Engineer: The target is an RNA-binding S4 domain-containing protein from Alphaproteobacteria.

Target sequence: MSEEADRARLDVWLWRARFFKTRSLATEFVSRKGVRLARGGLAVRKIDKPGYTIAPGDVLAFAIAGHPFHVEILALGVRRGPASEAVLLYNTAISRDEVDLSGQRGHIGAEKLLRSHR

Starting nanobody sequence: EVQLVESGGGVVQPGGSLRLSCAASGFTFGNYLMYWYRQAAGIERELIASITLSGRTYYVDSVKGRFTISRDNSENTMYLQMNSLRAEDTGLYYCAALDLRALLLPSDEFLYWGQGTLVTVSS

Here is the predicted structure of the unmutated complex.
């Protein structure tokens, strides 16, 4: 099995997944707005390179016209197909069926944790 | 709010096994990326394993093949099965959870952390 079959460009994937109508719009979006990426082995970071190689298991966060998206890449796809095919390329990391998200807040105390062990 | 509590740490001989647990509470679950980190004395905390909502896993090379991360969303619990333990695996083991919604807010902190559980591999 080829490792290249499991990897694709970020902008192409966003287009295949139908977040953008054209590849050029996806390319421009990544360049100008960036996409946050969470990947095992890497710190969470903002990607502004449209050709950045993504893989299944990557989680993306971005906002289009103020509408937030949080998605896990499930498959790379081979084309920009219909919407019924495109929705199979990702899982929504924050599900529409989740209990009330407006009441959930995260406070990360890395400092607190580190101090308890010095 | 989310709380993470690790358990299962202890003292084992080289070549032994331990199973760590991370119990999560604070909301209904399955919507978070989950991580295991470890910290040896005098060293920065390092990521060692992660698991996505769909169950896709990542391991750093030093633990690949020896450690297995898993999650049971119905019990809101993540596990780390550690086999073939070595002296260099000694350290404080933390679970963490990534709140993806915080990535799009003006916040520098994205992870919930547990308090840690100590693993000692005695020679």
């Amino acid at each position: 099995m080829s490792e290249e079959a499991d990897r694709a460009r970020l902008d192409v994937w966003l287009w295949r997944a139908r977040f953008f109508k054209t590849r050029s719009l996806a390319t421009e979006f990544v360049s100008r707005k960036g996409v946050r990426l969470a990947r095992g082995g890497l710190a969470v970071r903002k990607i502004d390179k449209p050709g950045y190689t993504i893989a299944p298991g990557d989680v993306l966060a971005f906002a289009i016209a103020g509408h937030p998206f949080h998605v896990e890449i499930l498959a790379l796809g081979v084309r920009r197909g219909p919407a019924s095919e495109a929705v199979l390329l990702y899982n929504t990391a924050i599900s529409r069926d989740e209990v009330d998200l407006s009441g959930q807040r995260g406070h990360i105390g890395a400092e607190k944790l580190l101090r308890s062990h010095r | 709010e989310v709380q993470l509590v690790e358990s299962g740490g202890g003292v084992v001989q080289p070549g032994g096994s331990l199973r760590l647990s991370c119990a999560a509470s604070g909301f209904t679950f399955g919507n978070y990326l989950m991580y295991w980190y470890r910290q040896a004395a005098g060293i920065e905390r390092e990521l060692i394993a992660s698991i996505t909502l769909s169950g896709r896993t990542y391991y750093v090379d030093s633990v690949k093949g020896r450690f297995t991360i898993s999650r049971d969303n119905s019990e809101n619990t993540m596990y780390l099965q550690m086999n073939s333990l070595r002296a260099e695996d000694t350290g404080l083991y933390y679970c963490a959870a990534l709140d993806l919604r915080a990535l799009l807010l003006p916040s520098d902190e994205f992870l919930y952390w547990g308090q840690g559980t100590l693993v000692t591999v005695s020679s």

Analyst: All the structures and binding outcomes here are computed predictions, and none is a measurement.

Engineer: What does L33->W do in the nanobody's CDR1?

Analyst: It is predicted to diminish binding sharply, so the starting design stays. L33 rests against V59 on a target strand, whereas the tryptophan mutant has no reliable bound pose. The bulky indole ring probably does not fit where leucine does.

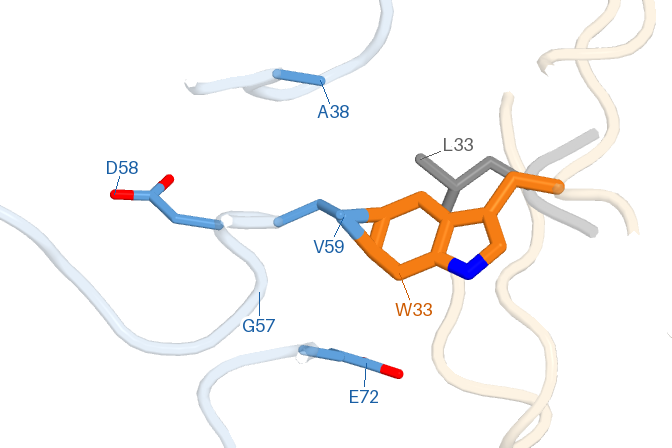
L33->W near target A38, V59 and E72, with the old side chain in gray, the new one in orange and target residues in blue. These views use one predicted model apiece and draw its polar contacts as dashes; the text follows the consensus of the predictions, so the two can differ.

Engineer: How about T28->I + G30->S + L100->V?

Analyst: The predicted effect is positive, and this becomes the best design so far. In CDR1, neither T28 nor G30 has a lasting contact, but I28 meets the target's helical R96 and V99, and S30 grazes target I94. In CDR3, the shorter V100 keeps target V59 and gives up H70. The pose also shifts, adding hydrogen bonds from binder N31 to the backbone of target I94 and from the backbone of binder L53 to target E72. No single mutation can take the credit.

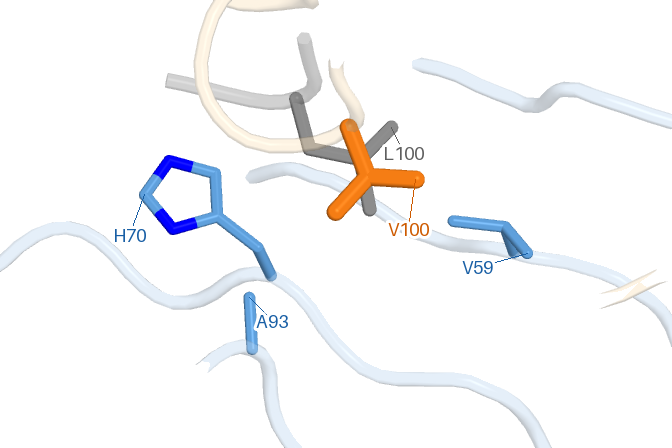
L100->V with target V59, H70 and A93.

Engineer: What happens with L53->I in CDR2?

Analyst: It is predicted to diminish binding, so leucine stays. The backbone of L53 hydrogen-bonds to target E72, while I53 only brushes target E72 and N91. The pose moves, and binder T52 and L103 lose their contacts with target G57 and A38, respectively. Isoleucine branches next to the backbone, which may disturb how this loop sits.

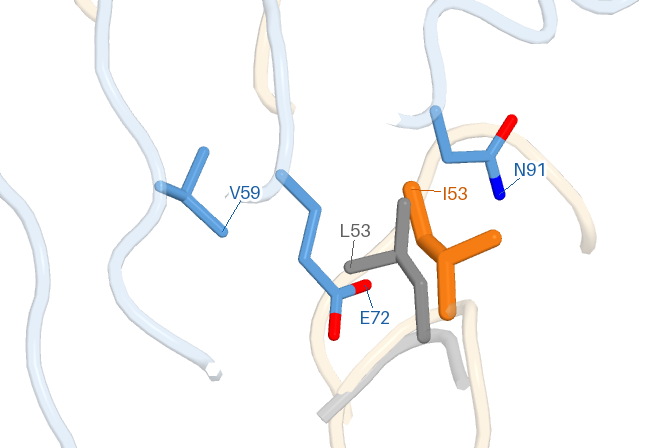
L53->I with target V59, E72 and N91.

Engineer: And R101->L in CDR3?

Analyst: This mutation is predicted to boost binding and is carried forward. Both side chains lie against target H70, but with leucine, binder V100 reaches H70 too. A compact nonpolar group may suit the histidine ring better than a long, charged one.

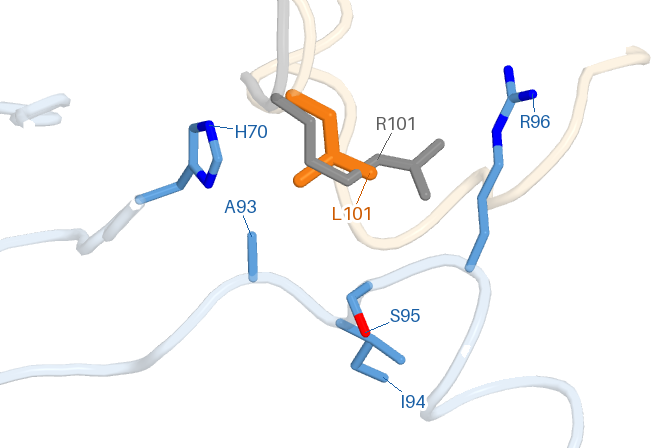
R101->L with target H70 and A93 through R96.

Engineer: What does E109->G do?

Analyst: Predicted binding is essentially unchanged, and E109 stays. Neither residue makes steady contact with the target from this CDR3 position. Binder F110 next door loses its contact with target V44, at no evident cost.

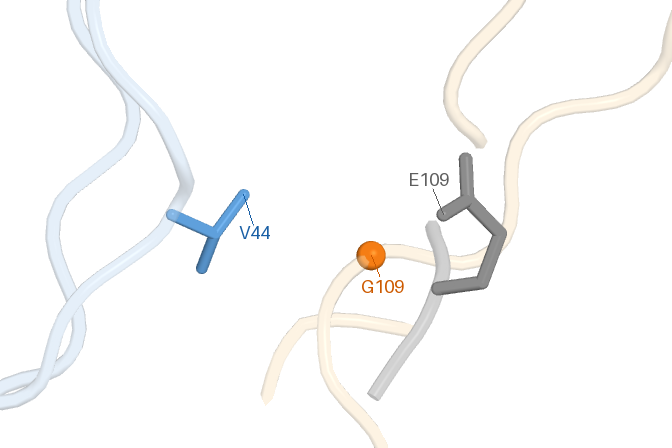
E109->G with target V44.

Engineer: What about S107->G in the same loop?

Analyst: The predicted effect is neutral, so it is not adopted. Serine has no stable partner on the target and glycine only skims target R36, so little appears to be at stake.

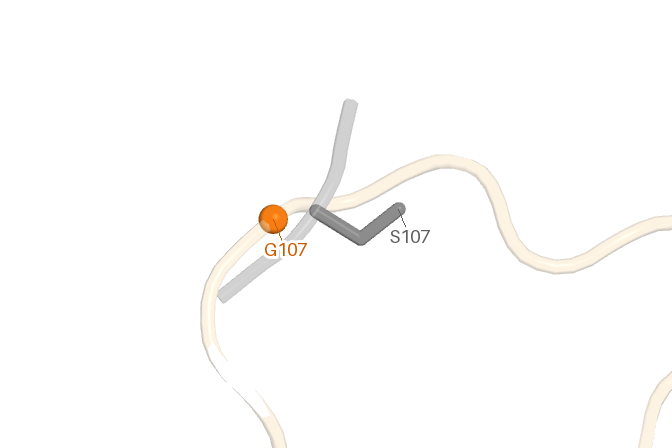
S107->G, with no target residue close enough to be drawn.

Engineer: How does L103->N fare?

Analyst: The predicted effect is strongly negative, and L103 is retained. This CDR3 leucine nestles against target A38, V44 and A61, while its backbone hydrogen-bonds to target R36. The asparagine mutant cannot be placed on the target with confidence. A polar amide is probably a poor match for that nonpolar patch, where it would shed water without finding good hydrogen-bond partners.

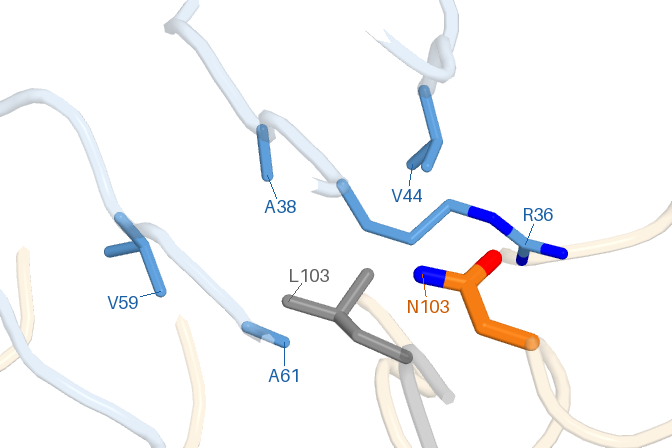
L103->N, laid onto the earlier design's pose, with target R36, A38, V44, V59 and A61.

Engineer: What about R56->F + V100->S + L103->W?

Analyst: Together they are predicted to diminish binding greatly, and all are dropped. In the best design so far, R56 in CDR2 touches target P56 and hydrogen-bonds to the backbone of target L74, V100 covers target V59 and H70, and L103 occupies its nonpolar patch. The mutant has no convincing pose. Phenylalanine cannot make arginine's side-chain hydrogen bond, serine removes nonpolar surface, and tryptophan may crowd the patch, but their effects cannot be separated.

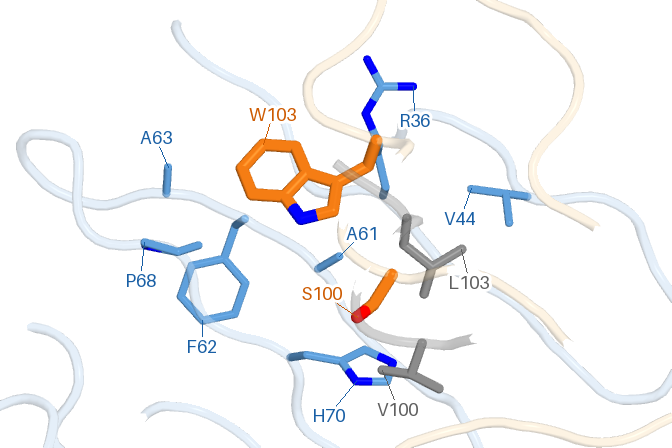
L103->W and V100->S with target residues including R36, V44, A61 and H70.

Engineer: What does I28->M do in CDR1?

Analyst: It leaves predicted binding about level, so I28 stays. In the best design so far, isoleucine only grazes target I94 and R96. Methionine sits more firmly on I94 and binder V100 gains target A93, but binder N31 stops packing against I94. These changes may simply offset each other.

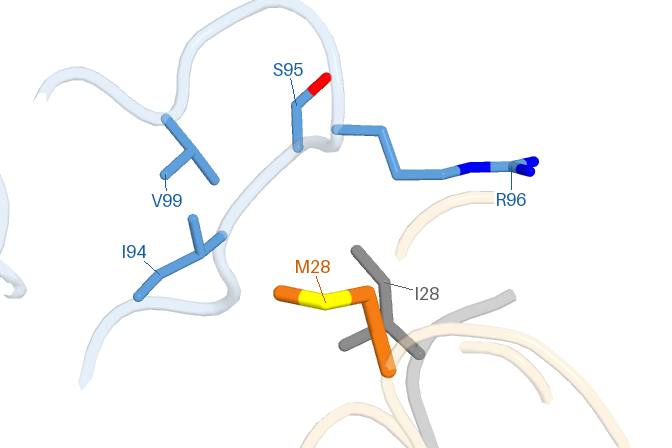
I28->M with target I94, S95, R96 and V99.

Engineer: And N31->W + T52->N + F110->I?

Analyst: The predicted effect is large and negative, so none is kept. In CDR1, W31 lies against target T92 and A93 but lacks asparagine's hydrogen bond to the target I94 backbone. In CDR2, N52 bonds to the backbone of target G57, replacing threonine's bond to target E72. In CDR3, I110 loses phenylalanine's contact with target V44. The backbone bonds from binder L53 and S54 to E72 also vanish, as does the contact of binder L33 with target V59. Losing the grip on E72 is a plausible cause, though no one mutation can be blamed.

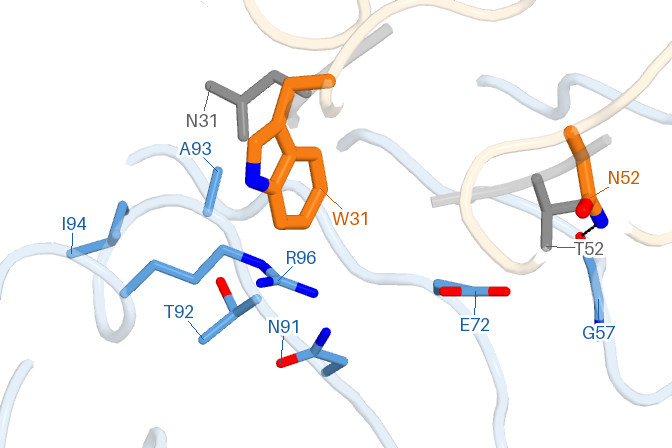
N31->W and T52->N with target residues including G57, E72, T92, A93 and I94.

Engineer: What happens with F110->Y?

Analyst: It is predicted to boost binding and joins the best design so far. Tyrosine keeps the ring against target V44 and adds a hydrogen bond to target R36, while the backbone of binder L103 loses its own bond to R36. The hydroxyl likely helps by letting one side chain serve both a nonpolar and a charged neighbor.

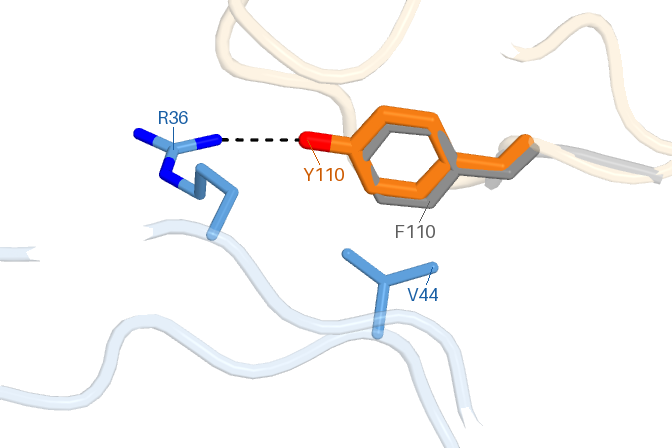
F110->Y with target R36 and V44.

Engineer: How does S54->L fare in CDR2?

Analyst: It is predicted to diminish binding severely, so serine stays. S54 hydrogen-bonds to target E72 through both its backbone and its side chain. Leucine keeps the backbone bond and presses against target E72, L74 and N91, but has no hydroxyl to offer. Contacts also rearrange in CDR3, yet the simplest reading is that extra packing cannot replace a polar partner for the carboxylate.

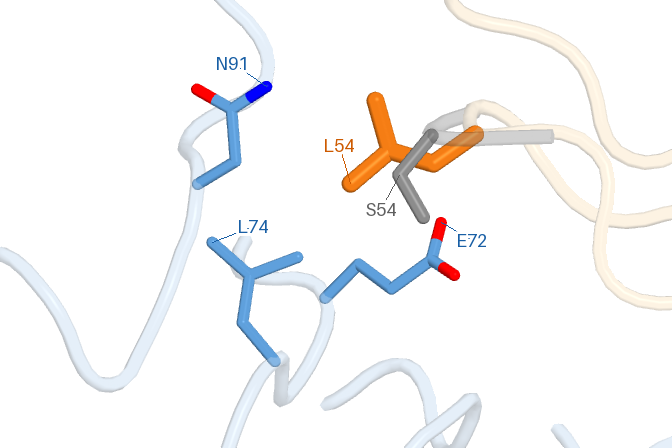
S54->L with target E72, L74 and N91.

Engineer: What about L105->E in CDR3?

Analyst: The predicted effect is negligible, and L105 remains. Both residues make only glancing contact with target R36. Glutamate can pair with arginine in principle, but no salt bridge appears here.

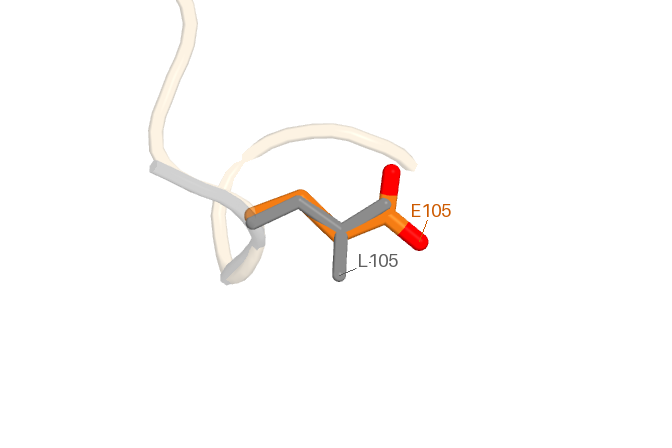
L105->E, with no target residue near enough to be shown.

Engineer: And L98->V + L103->W + L104->V?

Analyst: This CDR3 mutant is predicted to diminish binding steeply and is discarded. L98 lightly touches target A38 and V44, L103 covers target A38, V44, V59 and A61, and L104 sits against target A61, F62, P68 and H70. After the mutations, no dependable pose emerges. Valine may be too short and tryptophan too large. Both mutants containing W103 fare badly, but neither tests it alone.

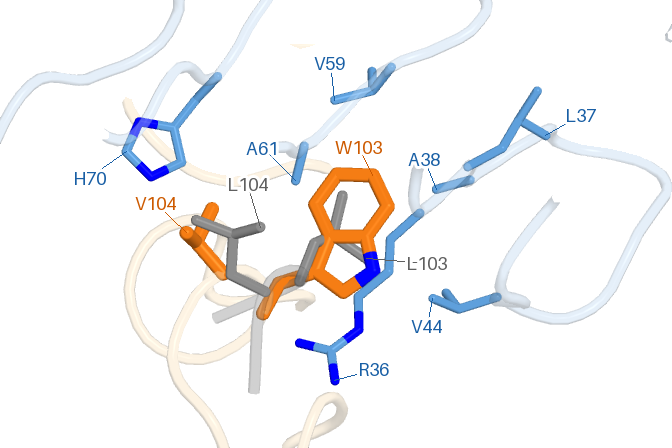
L103->W and L104->V with target residues including A38, V44, V59, A61 and H70.

Engineer: What does Y32->L do in CDR1?

Analyst: The predicted effect is positive, and L32 is carried forward. Neither side chain has a persistent contact with the target. Elsewhere, binder L103 regains its backbone bond to target R36 and binder V100 loses target H70. The contacts do not clearly explain the gain, though an indirect effect on loop shape is possible.

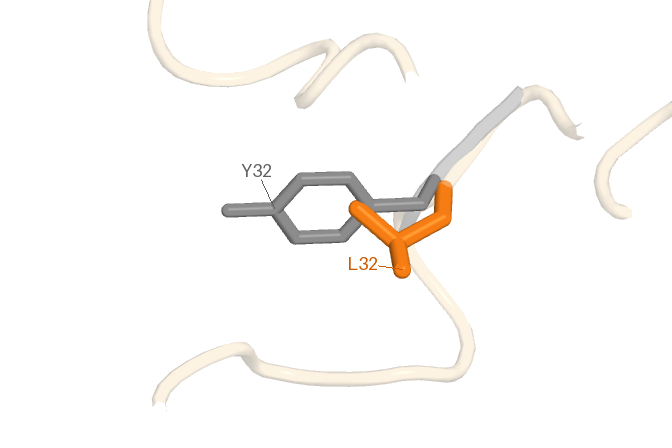
Y32->L, with no target residue close enough to be drawn.

Engineer: How about L105->S?

Analyst: Predicted binding hardly moves, so leucine stays. Serine, like leucine, just brushes target R36. With nonpolar, acidic and small polar residues all faring alike, this side chain seems to contribute little.

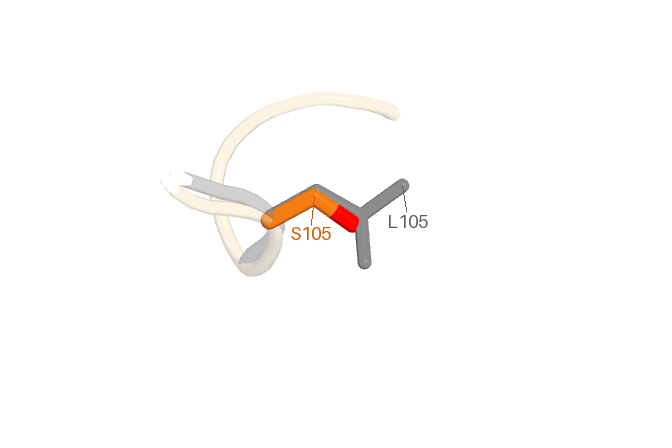
L105->S, with no target residue near enough to be shown.

Engineer: What happens with R56->L?

Analyst: The predicted effect is neutral, and R56 is kept. Arginine leans on target P56, whereas leucine only skims target P56, G57 and E72. Binder I28 gains target R96, and binder L103 gains target V59 but loses its bond to R36. The positive charge at binder position 56 appears dispensable.

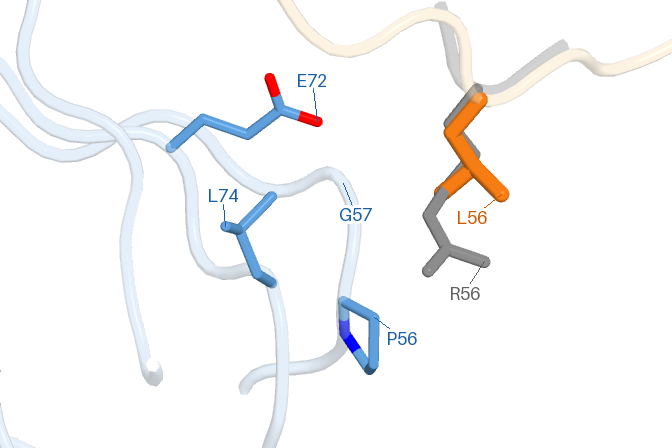
R56->L with target P56, G57, E72 and L74.

Engineer: And L101->R?

Analyst: The reversal is predicted to diminish binding, so L101 stays. Arginine still lies against target H70 and makes a backbone hydrogen bond to it, and binder I28 gains target S95 and R96. However, binder Y35 loses its bond to the backbone of target G40. Leucine comes out ahead in both directions of this swap, which supports a preference for a compact nonpolar side chain here.

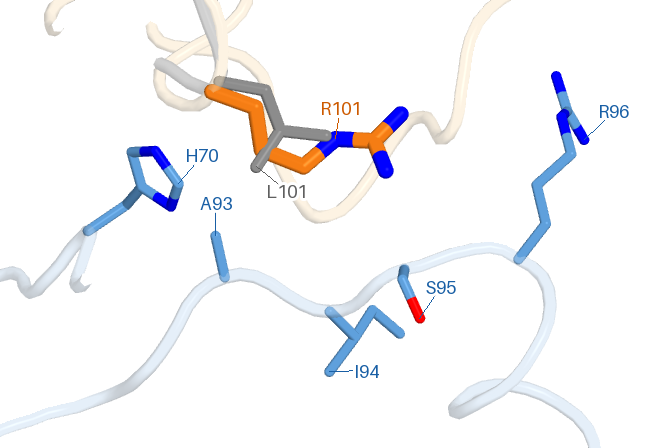
L101->R with target H70 and A93 through R96.

Engineer: Which design is best overall?

Analyst: The one carrying T28->I + G30->S + Y32->L + L100->V + R101->L + F110->Y. These mutations are predicted to boost binding greatly over the start, and the interface is modelled with confidence.

Its sequence is: EVQLVESGGGVVQPGGSLRLSCAASGFIFSNLLMYWYRQAAGIERELIASITLSGRTYYVDSVKGRFTISRDNSENTMYLQMNSLRAEDTGLYYCAALDVLALLLPSDEYLYWGQGTLVTVSS

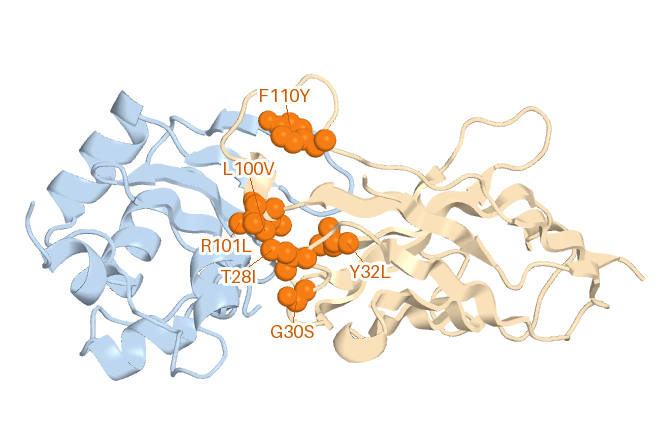
The whole final complex, with the target in pale blue, the binder in pale orange and side chains that differ from the start as orange spheres.

Engineer: What does this target want from a binder?

Analyst: The predictions favor medium-sized aliphatic side chains over the target's strands and adjoining loop. Binder L33 and V100 cover target V59, binder L101 covers H70, binder L103 covers A38, V44 and A61, and binder L104 covers A61, F62, P68 and H70.

They also favor well-placed polar partners around that surface. Target E72 takes the small hydroxyl side chains of binder T52 and S54, along with the backbones of binder L53 and S54. Binder N31 bonds to the backbone of target I94, and binder Y35 to that of target G40. Tyrosine at binder position 110 serves both target R36 and V44.

On the binder, the predictions prefer leucine to tyrosine at 32, despite no direct contact, and tolerate the single mutations tried at 28, 56, 105, 107 and 109. They argue against tryptophan at 33, isoleucine at 53, leucine at 54, arginine at 101 and asparagine at 103, and, less certainly, against tryptophan at 103.